User: The target is a CSD domain-containing protein from a Marinimicrobia bacterium.

Target sequence: MNVGIVKKWDQLKGWGFISDLNDDEDYFFNISNVRKGIVIKEGMKVKFDITIGQRGDEAENIGII

Starting binder: SKKEAERLKRWLEKYLARKPRAAKVFEDEVFEIYKFIAETILAGGKKELLDKLYHMLIDFVELVDEFEEEERRKEKKEENQ

Model: Every structure and binding outcome here comes from prediction rather than measurement.

User: How does the binder mutant Glu4→Trp + Lys14→His look for binding?

Model: Unremarkable, with predicted binding about unchanged. In helix 1, Glu4 only grazes target Lys7, whereas Trp4 rests against target Lys7 and Ser19. His14 gives up the lysine's salt bridge to target Glu25, so gain and loss may cancel. The starting design remains the running best.

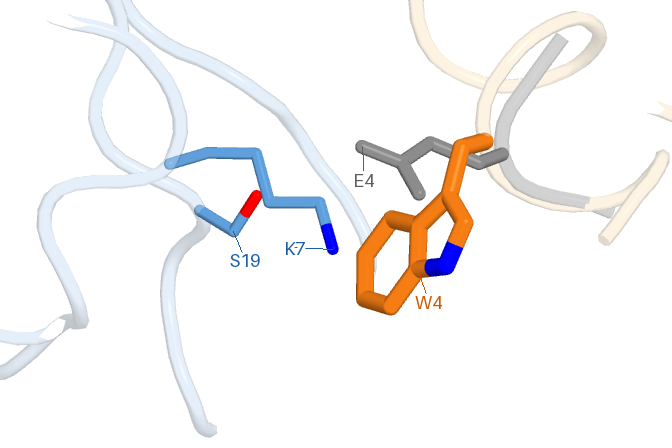
Glu4→Trp beside target Lys7 and Ser19, with the old side chain gray, the new one orange and target residues blue. In every panel, a dashed line is a polar contact in that particular model; a bond that most other predictions lack is treated as absent in the text.

User: Does Arg7→Thr + Ile58→Glu weaken or strengthen the modelled grip?

Model: Weakens it, and the model cannot place the binder reliably. Arg7 in helix 1 forms salt bridges with target Asp24 and Asp26, while Ile58 in helix 3 lies against target Lys13, Trp15 and Phe17. Threonine lacks the charge, and glutamate brings charge to an aromatic surface. Either could be responsible.

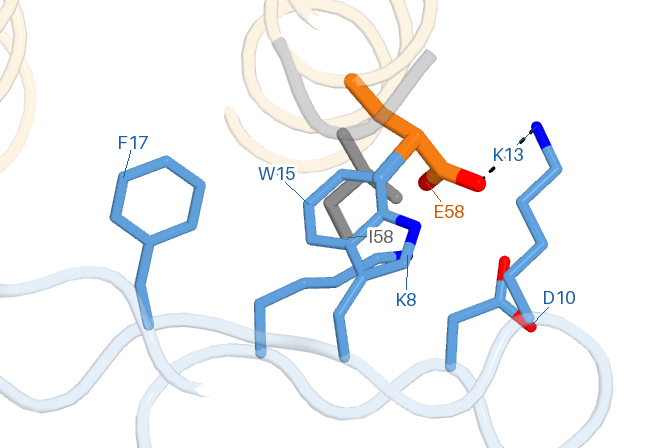
Ile58→Glu near target Lys13, Trp15 and Phe17.

User: Predict the direction in which Ile58→Val + Glu68→Phe shifts affinity.

Model: Sharply downward in the prediction, with no dependable pose. Valine is a carbon shorter than isoleucine and may fit less snugly over target Trp15 and Phe17. Glu68 in helix 3 has no lasting target contact, but adding a bulky ring there could also matter.

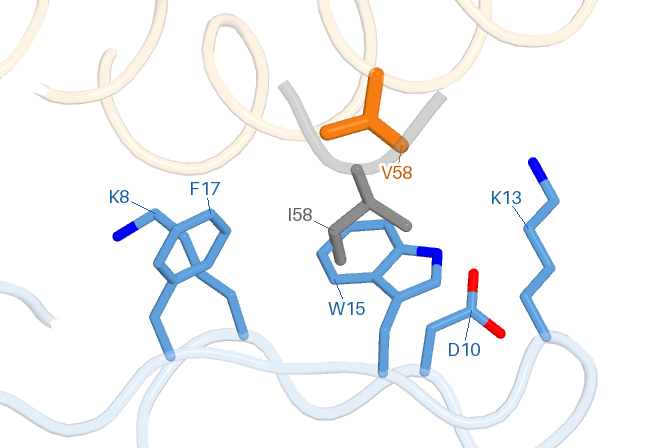
Ile58→Val near target Lys13, Trp15 and Phe17.

User: Does Lys14→Glu + Tyr15→Trp strengthen or weaken the predicted complex?

Model: Weakens it, leaving the binding mode uncertain. Both positions are in helix 1. Glutamate puts an acid where Lys14 pairs with target Glu25, inviting repulsion. Tyr15 sits against target Phe28 and Arg55, where tryptophan may be too large.

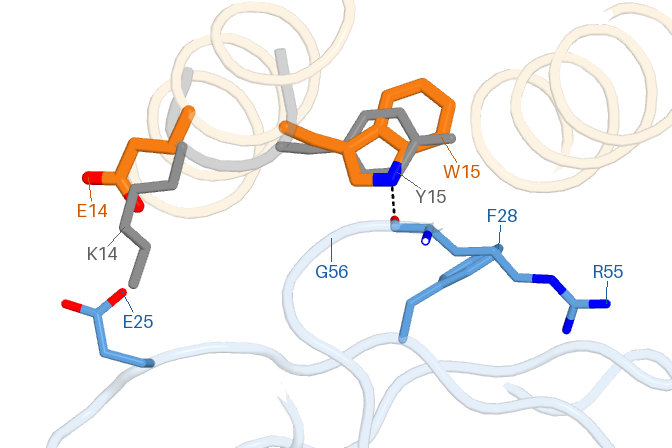
Tyr15→Trp and Lys14→Glu with target Glu25, Phe28 and Arg55.

User: How does Lys24→Glu + Glu62→Tyr look?

Model: Promising: predicted binding improves, and this mutant becomes the running best. Binder position 24, in helix 2, makes no consistent target contact with either side chain. In helix 3, Tyr62 loses the glutamate's salt bridge to target Lys13 but still lies against target Lys13 and Trp15. A ring plausibly suits the lysine's long stem and the tryptophan's flat surface. Binder Arg7 and Trp11 also settle against target Asp26, while binder His55 loses its hydrogen bond to target Lys8. The two swaps share the credit.

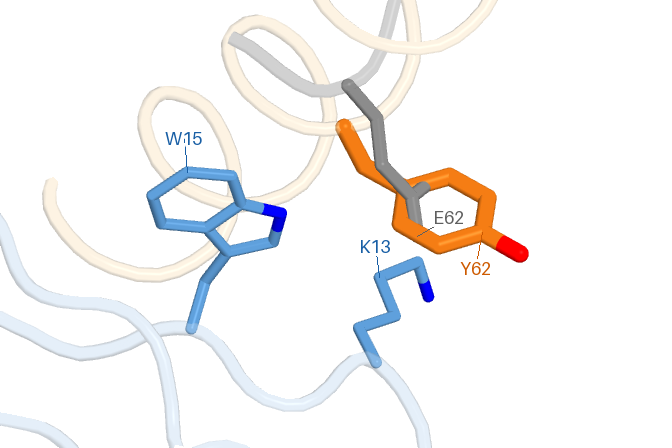
Glu62→Tyr beside target Lys13 and Trp15.

User: With those swaps carried forward, is the modelled grip weaker or stronger with Lys3→Val + Asp59→Leu?

Model: Much weaker, and no trustworthy pose emerges. Lys3 in helix 1 only brushes target Asp24. Asp59 in helix 3 forms a salt bridge with target Lys13, despite sitting near the like-charged target Asp10. Leucine removes both attraction and repulsion, and the lost attraction may count for more.

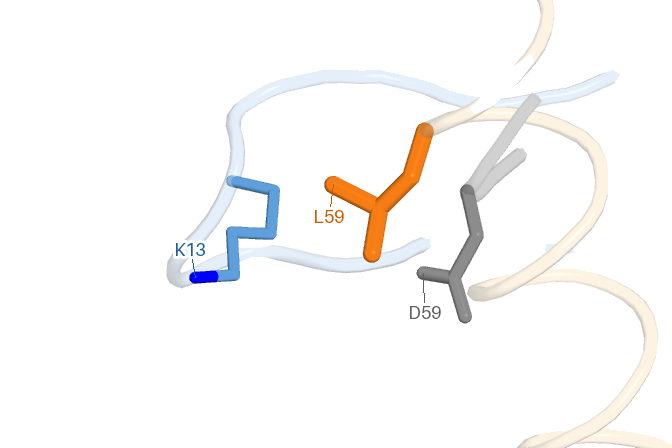
Asp59→Leu beside target Lys13.

User: Which way does Phe31→Glu + Glu39→Lys shift affinity?

Model: Neither way; predicted affinity is about unchanged. Both positions lie in helix 2 and have no regular contact with the target before or after, which probably explains the tolerance. Binder Trp11 loses contact with target Asp26 at no evident cost. The running best stays.

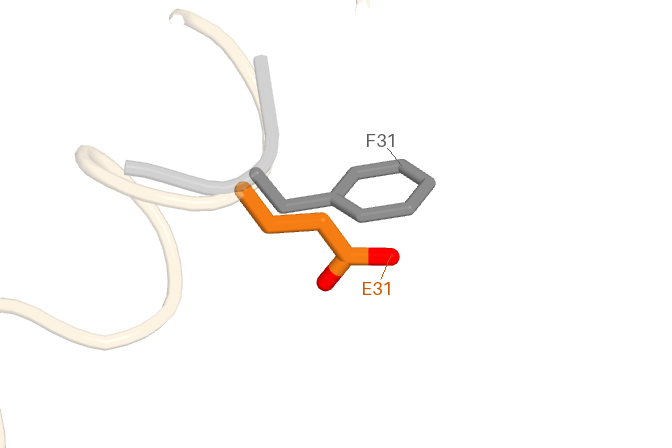
Phe31→Glu, with no target residue close enough to be drawn.

User: Is the predicted complex strengthened or weakened by Glu4→Arg + Arg7→Lys?

Model: Greatly weakened. In the running best, Glu4 pairs with target Lys7, and Arg7 spans target Asp24, Glu25 and Asp26 while hydrogen-bonding to target Ser19. The binder's new Lys7 holds only Asp24. Arg4 leaves the target lysine and forms salt bridges with both aspartates, yet that does not compensate. This suggests that the placement of arginine's broad, hydrogen-bonding tip matters beyond its charge.

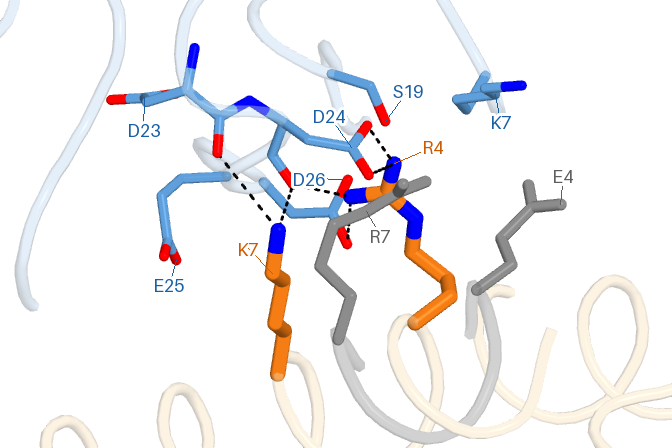
Arg7→Lys and Glu4→Arg with target Lys7, Ser19, Asp24 and Asp26.

User: How does Arg10→Tyr + Arg72→Tyr look for binding?

Model: Poor; predicted binding deteriorates. Arg10 in helix 1 hydrogen-bonds to the backbone of target Asp24, whereas Tyr10 just skims target Glu25. In helix 3, position 72 loses its faint contact with target Gln54. Binder Arg7 also slips off Glu25. Removing positive charge beside this acidic stretch is a plausible cause.

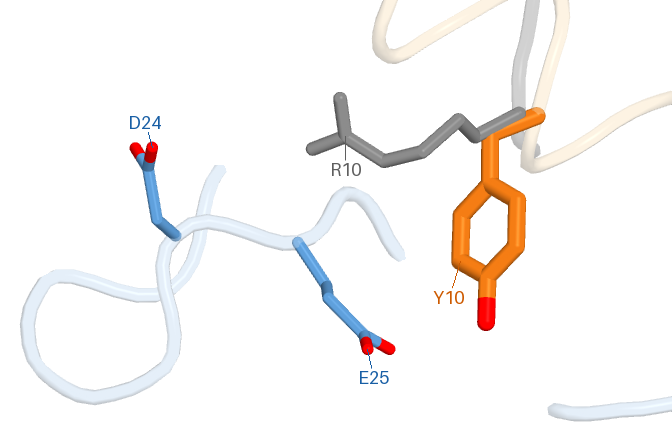
Arg10→Tyr near target Asp24 and Glu25.

User: Does Asp59→Gln + Val61→Arg loosen or tighten the modelled grip?

Model: Loosens it severely, and the binder's placement becomes unreliable. Glutamine is polar but cannot keep Asp59's salt bridge to target Lys13. Val61 in helix 3 nestles against target Trp15 and Phe28, where a long, charged arginine probably fits badly.

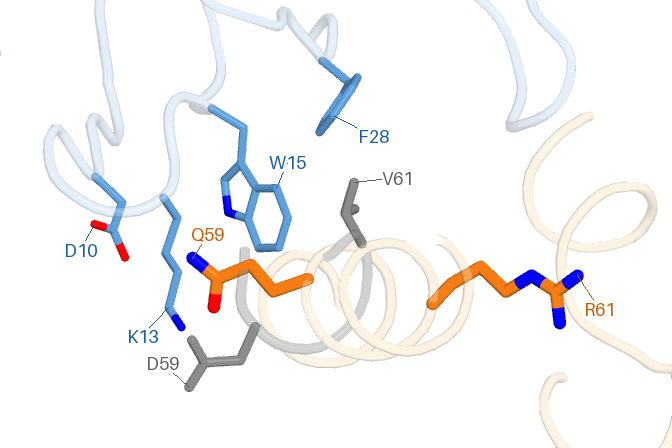
Asp59→Gln and Val61→Arg with target Lys13, Trp15 and Phe28.

User: Predict how Lys3→Ser + Arg7→Tyr shifts affinity.

Model: Affinity likely drops steeply, and the model finds no convincing pose. Lys3 has little contact to lose, so suspicion falls mainly on position 7. A neutral ring cannot reproduce arginine's salt bridges to target Asp24 and Asp26.

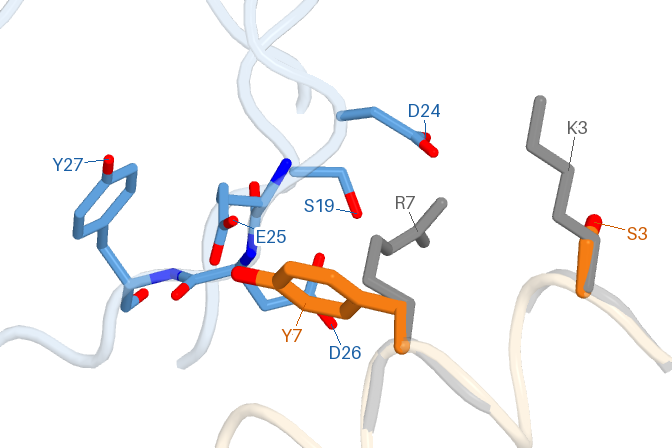
Arg7→Tyr and Lys3→Ser near target Ser19, Asp24, Glu25 and Asp26, with the mutant laid onto the earlier design's pose.

User: Does Arg7→Ser + Tyr62→Glu strengthen or weaken the predicted complex?

Model: Weakens it. Ser7 hydrogen-bonds to target Asp26 and the backbone of target Asp24, but forms no salt bridges. Glu62 regains its salt bridge to target Lys13 and lacks tyrosine's contact with target Trp15. The result is consistent with a preference for Arg7 and Tyr62, though it cannot separate them.

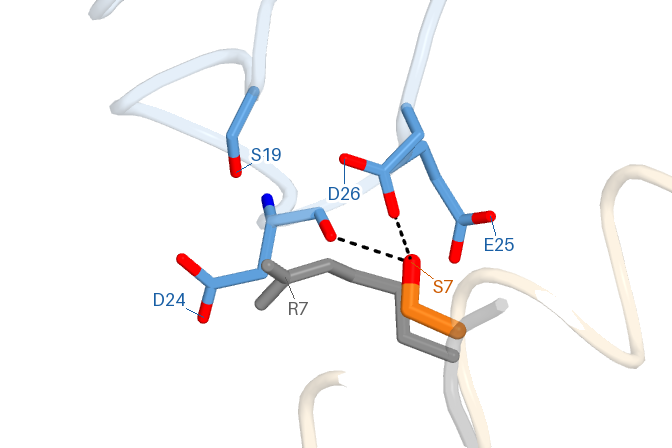
Arg7→Ser with target Ser19, Asp24, Glu25 and Asp26.

User: What is the outlook for Tyr54→Ser + Arg72→Ser?

Model: Very poor; predicted binding falls a long way, with no settled pose. Tyr54 in helix 3 lies against target Lys7, Lys8 and Phe17 and hydrogen-bonds to target Asp26. Serine keeps a hydroxyl but has neither the ring nor its reach. Arg72 is peripheral, so the tyrosine seems the larger loss.

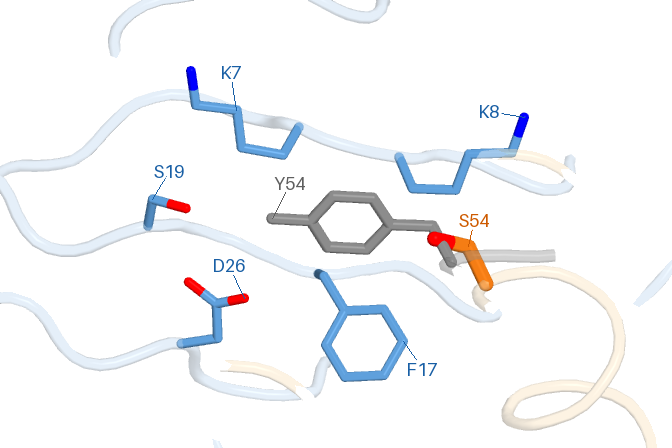
Tyr54→Ser with target Lys7, Lys8, Phe17 and Asp26.

User: Is the modelled grip weaker or stronger with Leu42→Glu + His55→Gln?

Model: Much stronger, making this mutant the running best. His55 in helix 3 hardly reaches target Lys8 and Asp10, whereas Gln55 rests against Lys8 and hydrogen-bonds to Asp10. A flexible, neutral amide seems well suited to lying between opposite charges. Binder Ile58 gains contact with target Gly16, while binder Arg10 loses its hydrogen bond to the target backbone. Binder position 42 in helix 2 has no persistent target contact either way, but replacing leucine with an acid could help indirectly, so Gln55 cannot take sole credit.

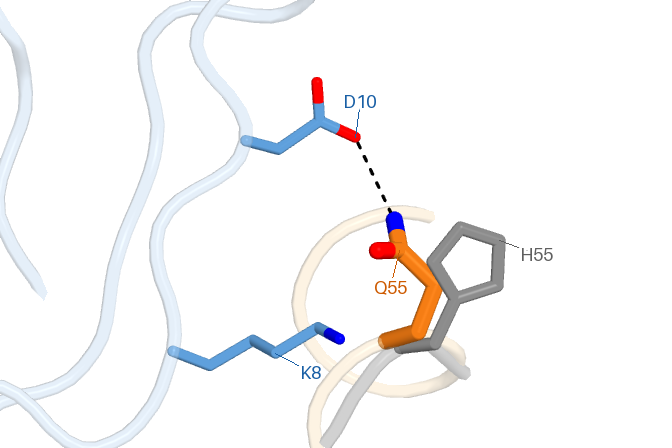
His55→Gln beside target Lys8 and Asp10.

User: Building on that mutant, which way does Trp11→Tyr + Tyr54→Val move affinity?

Model: Far downward in the prediction, and the pose is no longer dependable. Trp11 in helix 1 covers target Phe17, Asp26 and Phe28, and tyrosine offers less surface. Val54 lacks both Tyr54's ring and its hydrogen bond to Asp26. Shrinking both aromatics probably leaves Phe17 poorly covered.

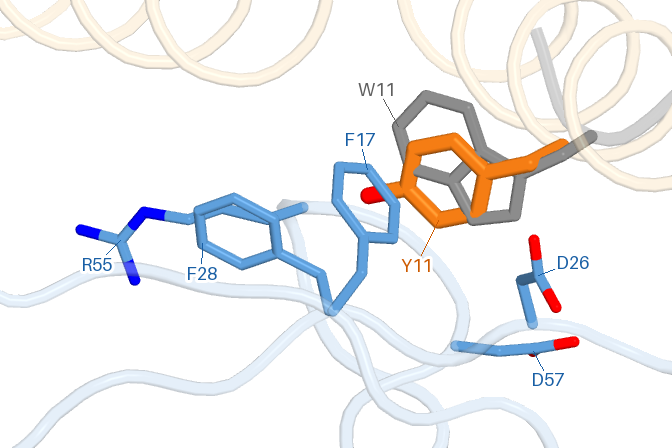
Trp11→Tyr with target Phe17, Asp26 and Phe28.

User: Does Arg7→Lys + Tyr54→Lys strengthen or weaken the predicted complex?

Model: Weakens it greatly. Binder Lys7 bonds to the backbone of target Asp24 and pairs with target Glu25, but loses arginine's other links. Lys54 still touches target Lys8 and Phe17 and forms a salt bridge with target Asp26, while binder Trp11 comes off Phe17. The new salt bridges apparently cannot replace the arginine network and the aromatic fit.

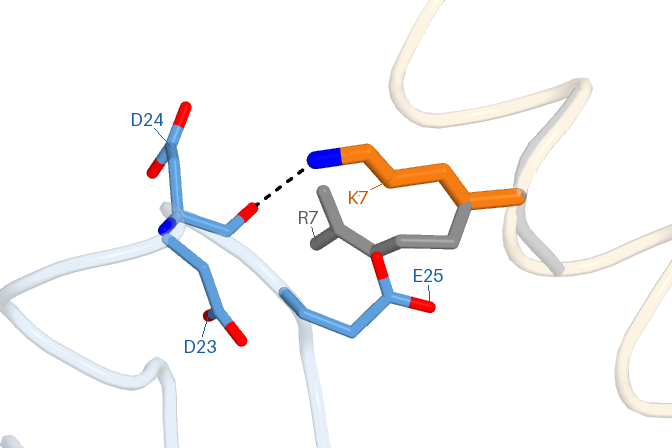
Arg7→Lys near target Asp23, Asp24 and Glu25, with the old binder laid onto the new pose.

User: How does Lys3→Glu + Val61→Leu look for binding?

Model: Very poor; predicted binding deteriorates sharply and the binder shifts position. Leu61 keeps neither of valine's contacts with target Trp15 and Phe28, perhaps because it is too long for that spot. Glu3 loses the lysine's light contact with target Asp24 and might be repelled by it. Binder Arg10 gains a salt bridge to target Glu25, but binder Leu8 and Trp11 leave target Asp26.

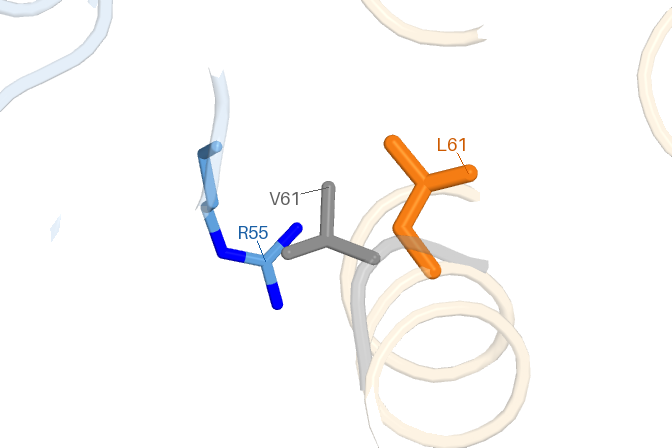
Val61→Leu near target Arg55, with the old binder laid onto the new pose.

User: Which design comes out best overall, and what does this target want?

Model: The best carries Lys24→Glu + Leu42→Glu + His55→Gln + Glu62→Tyr. It is predicted to bind far better than the start, with a confidently modelled interface.

Final binder: SKKEAERLKRWLEKYLARKPRAAEVFEDEVFEIYKFIAETIEAGGKKELLDKLYQMLIDFVYLVDEFEEEERRKEKKEENQ

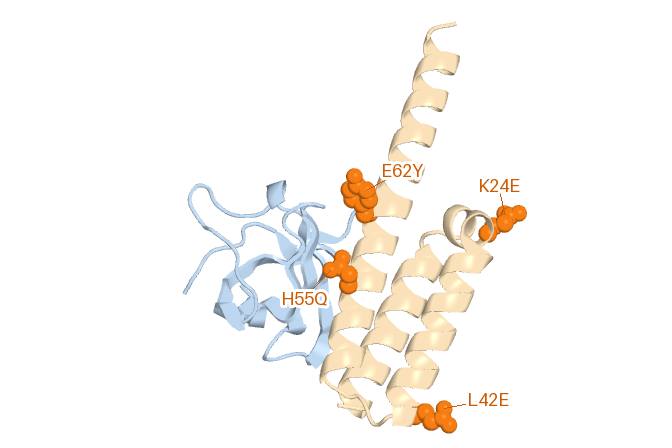
The whole final complex, with the target pale blue, the binder pale orange and side chains that differ from the start as orange spheres.

The predictions favor close-fitting cover from helices 1 and 3 over the target's aromatic Trp15, Phe17 and Phe28. On the binder, that means large rings at Trp11, Tyr15, Tyr54 and Tyr62, with aliphatic side chains at Leu57, Ile58 and Val61.

Around that patch, they favor binder Arg7 against target Asp24 and Asp26, and the neutral amide of binder Gln55 between target Lys8 and Asp10. Salt bridges complete the rim, with binder Glu4, Lys14, Arg18, Asp51, Asp59 and Asp65 meeting target Lys7, Glu25, Asp57, Lys8, Lys13 and Arg55, respectively.

Since swaps come in pairs, each preference is an inference. The predictions argue against replacing Arg7 or Tyr54, neutralizing Asp59, or resizing or charging Ile58 and Val61. Even conservative swaps, such as lysine for arginine or leucine for valine, appear in mutants predicted to bind far worse.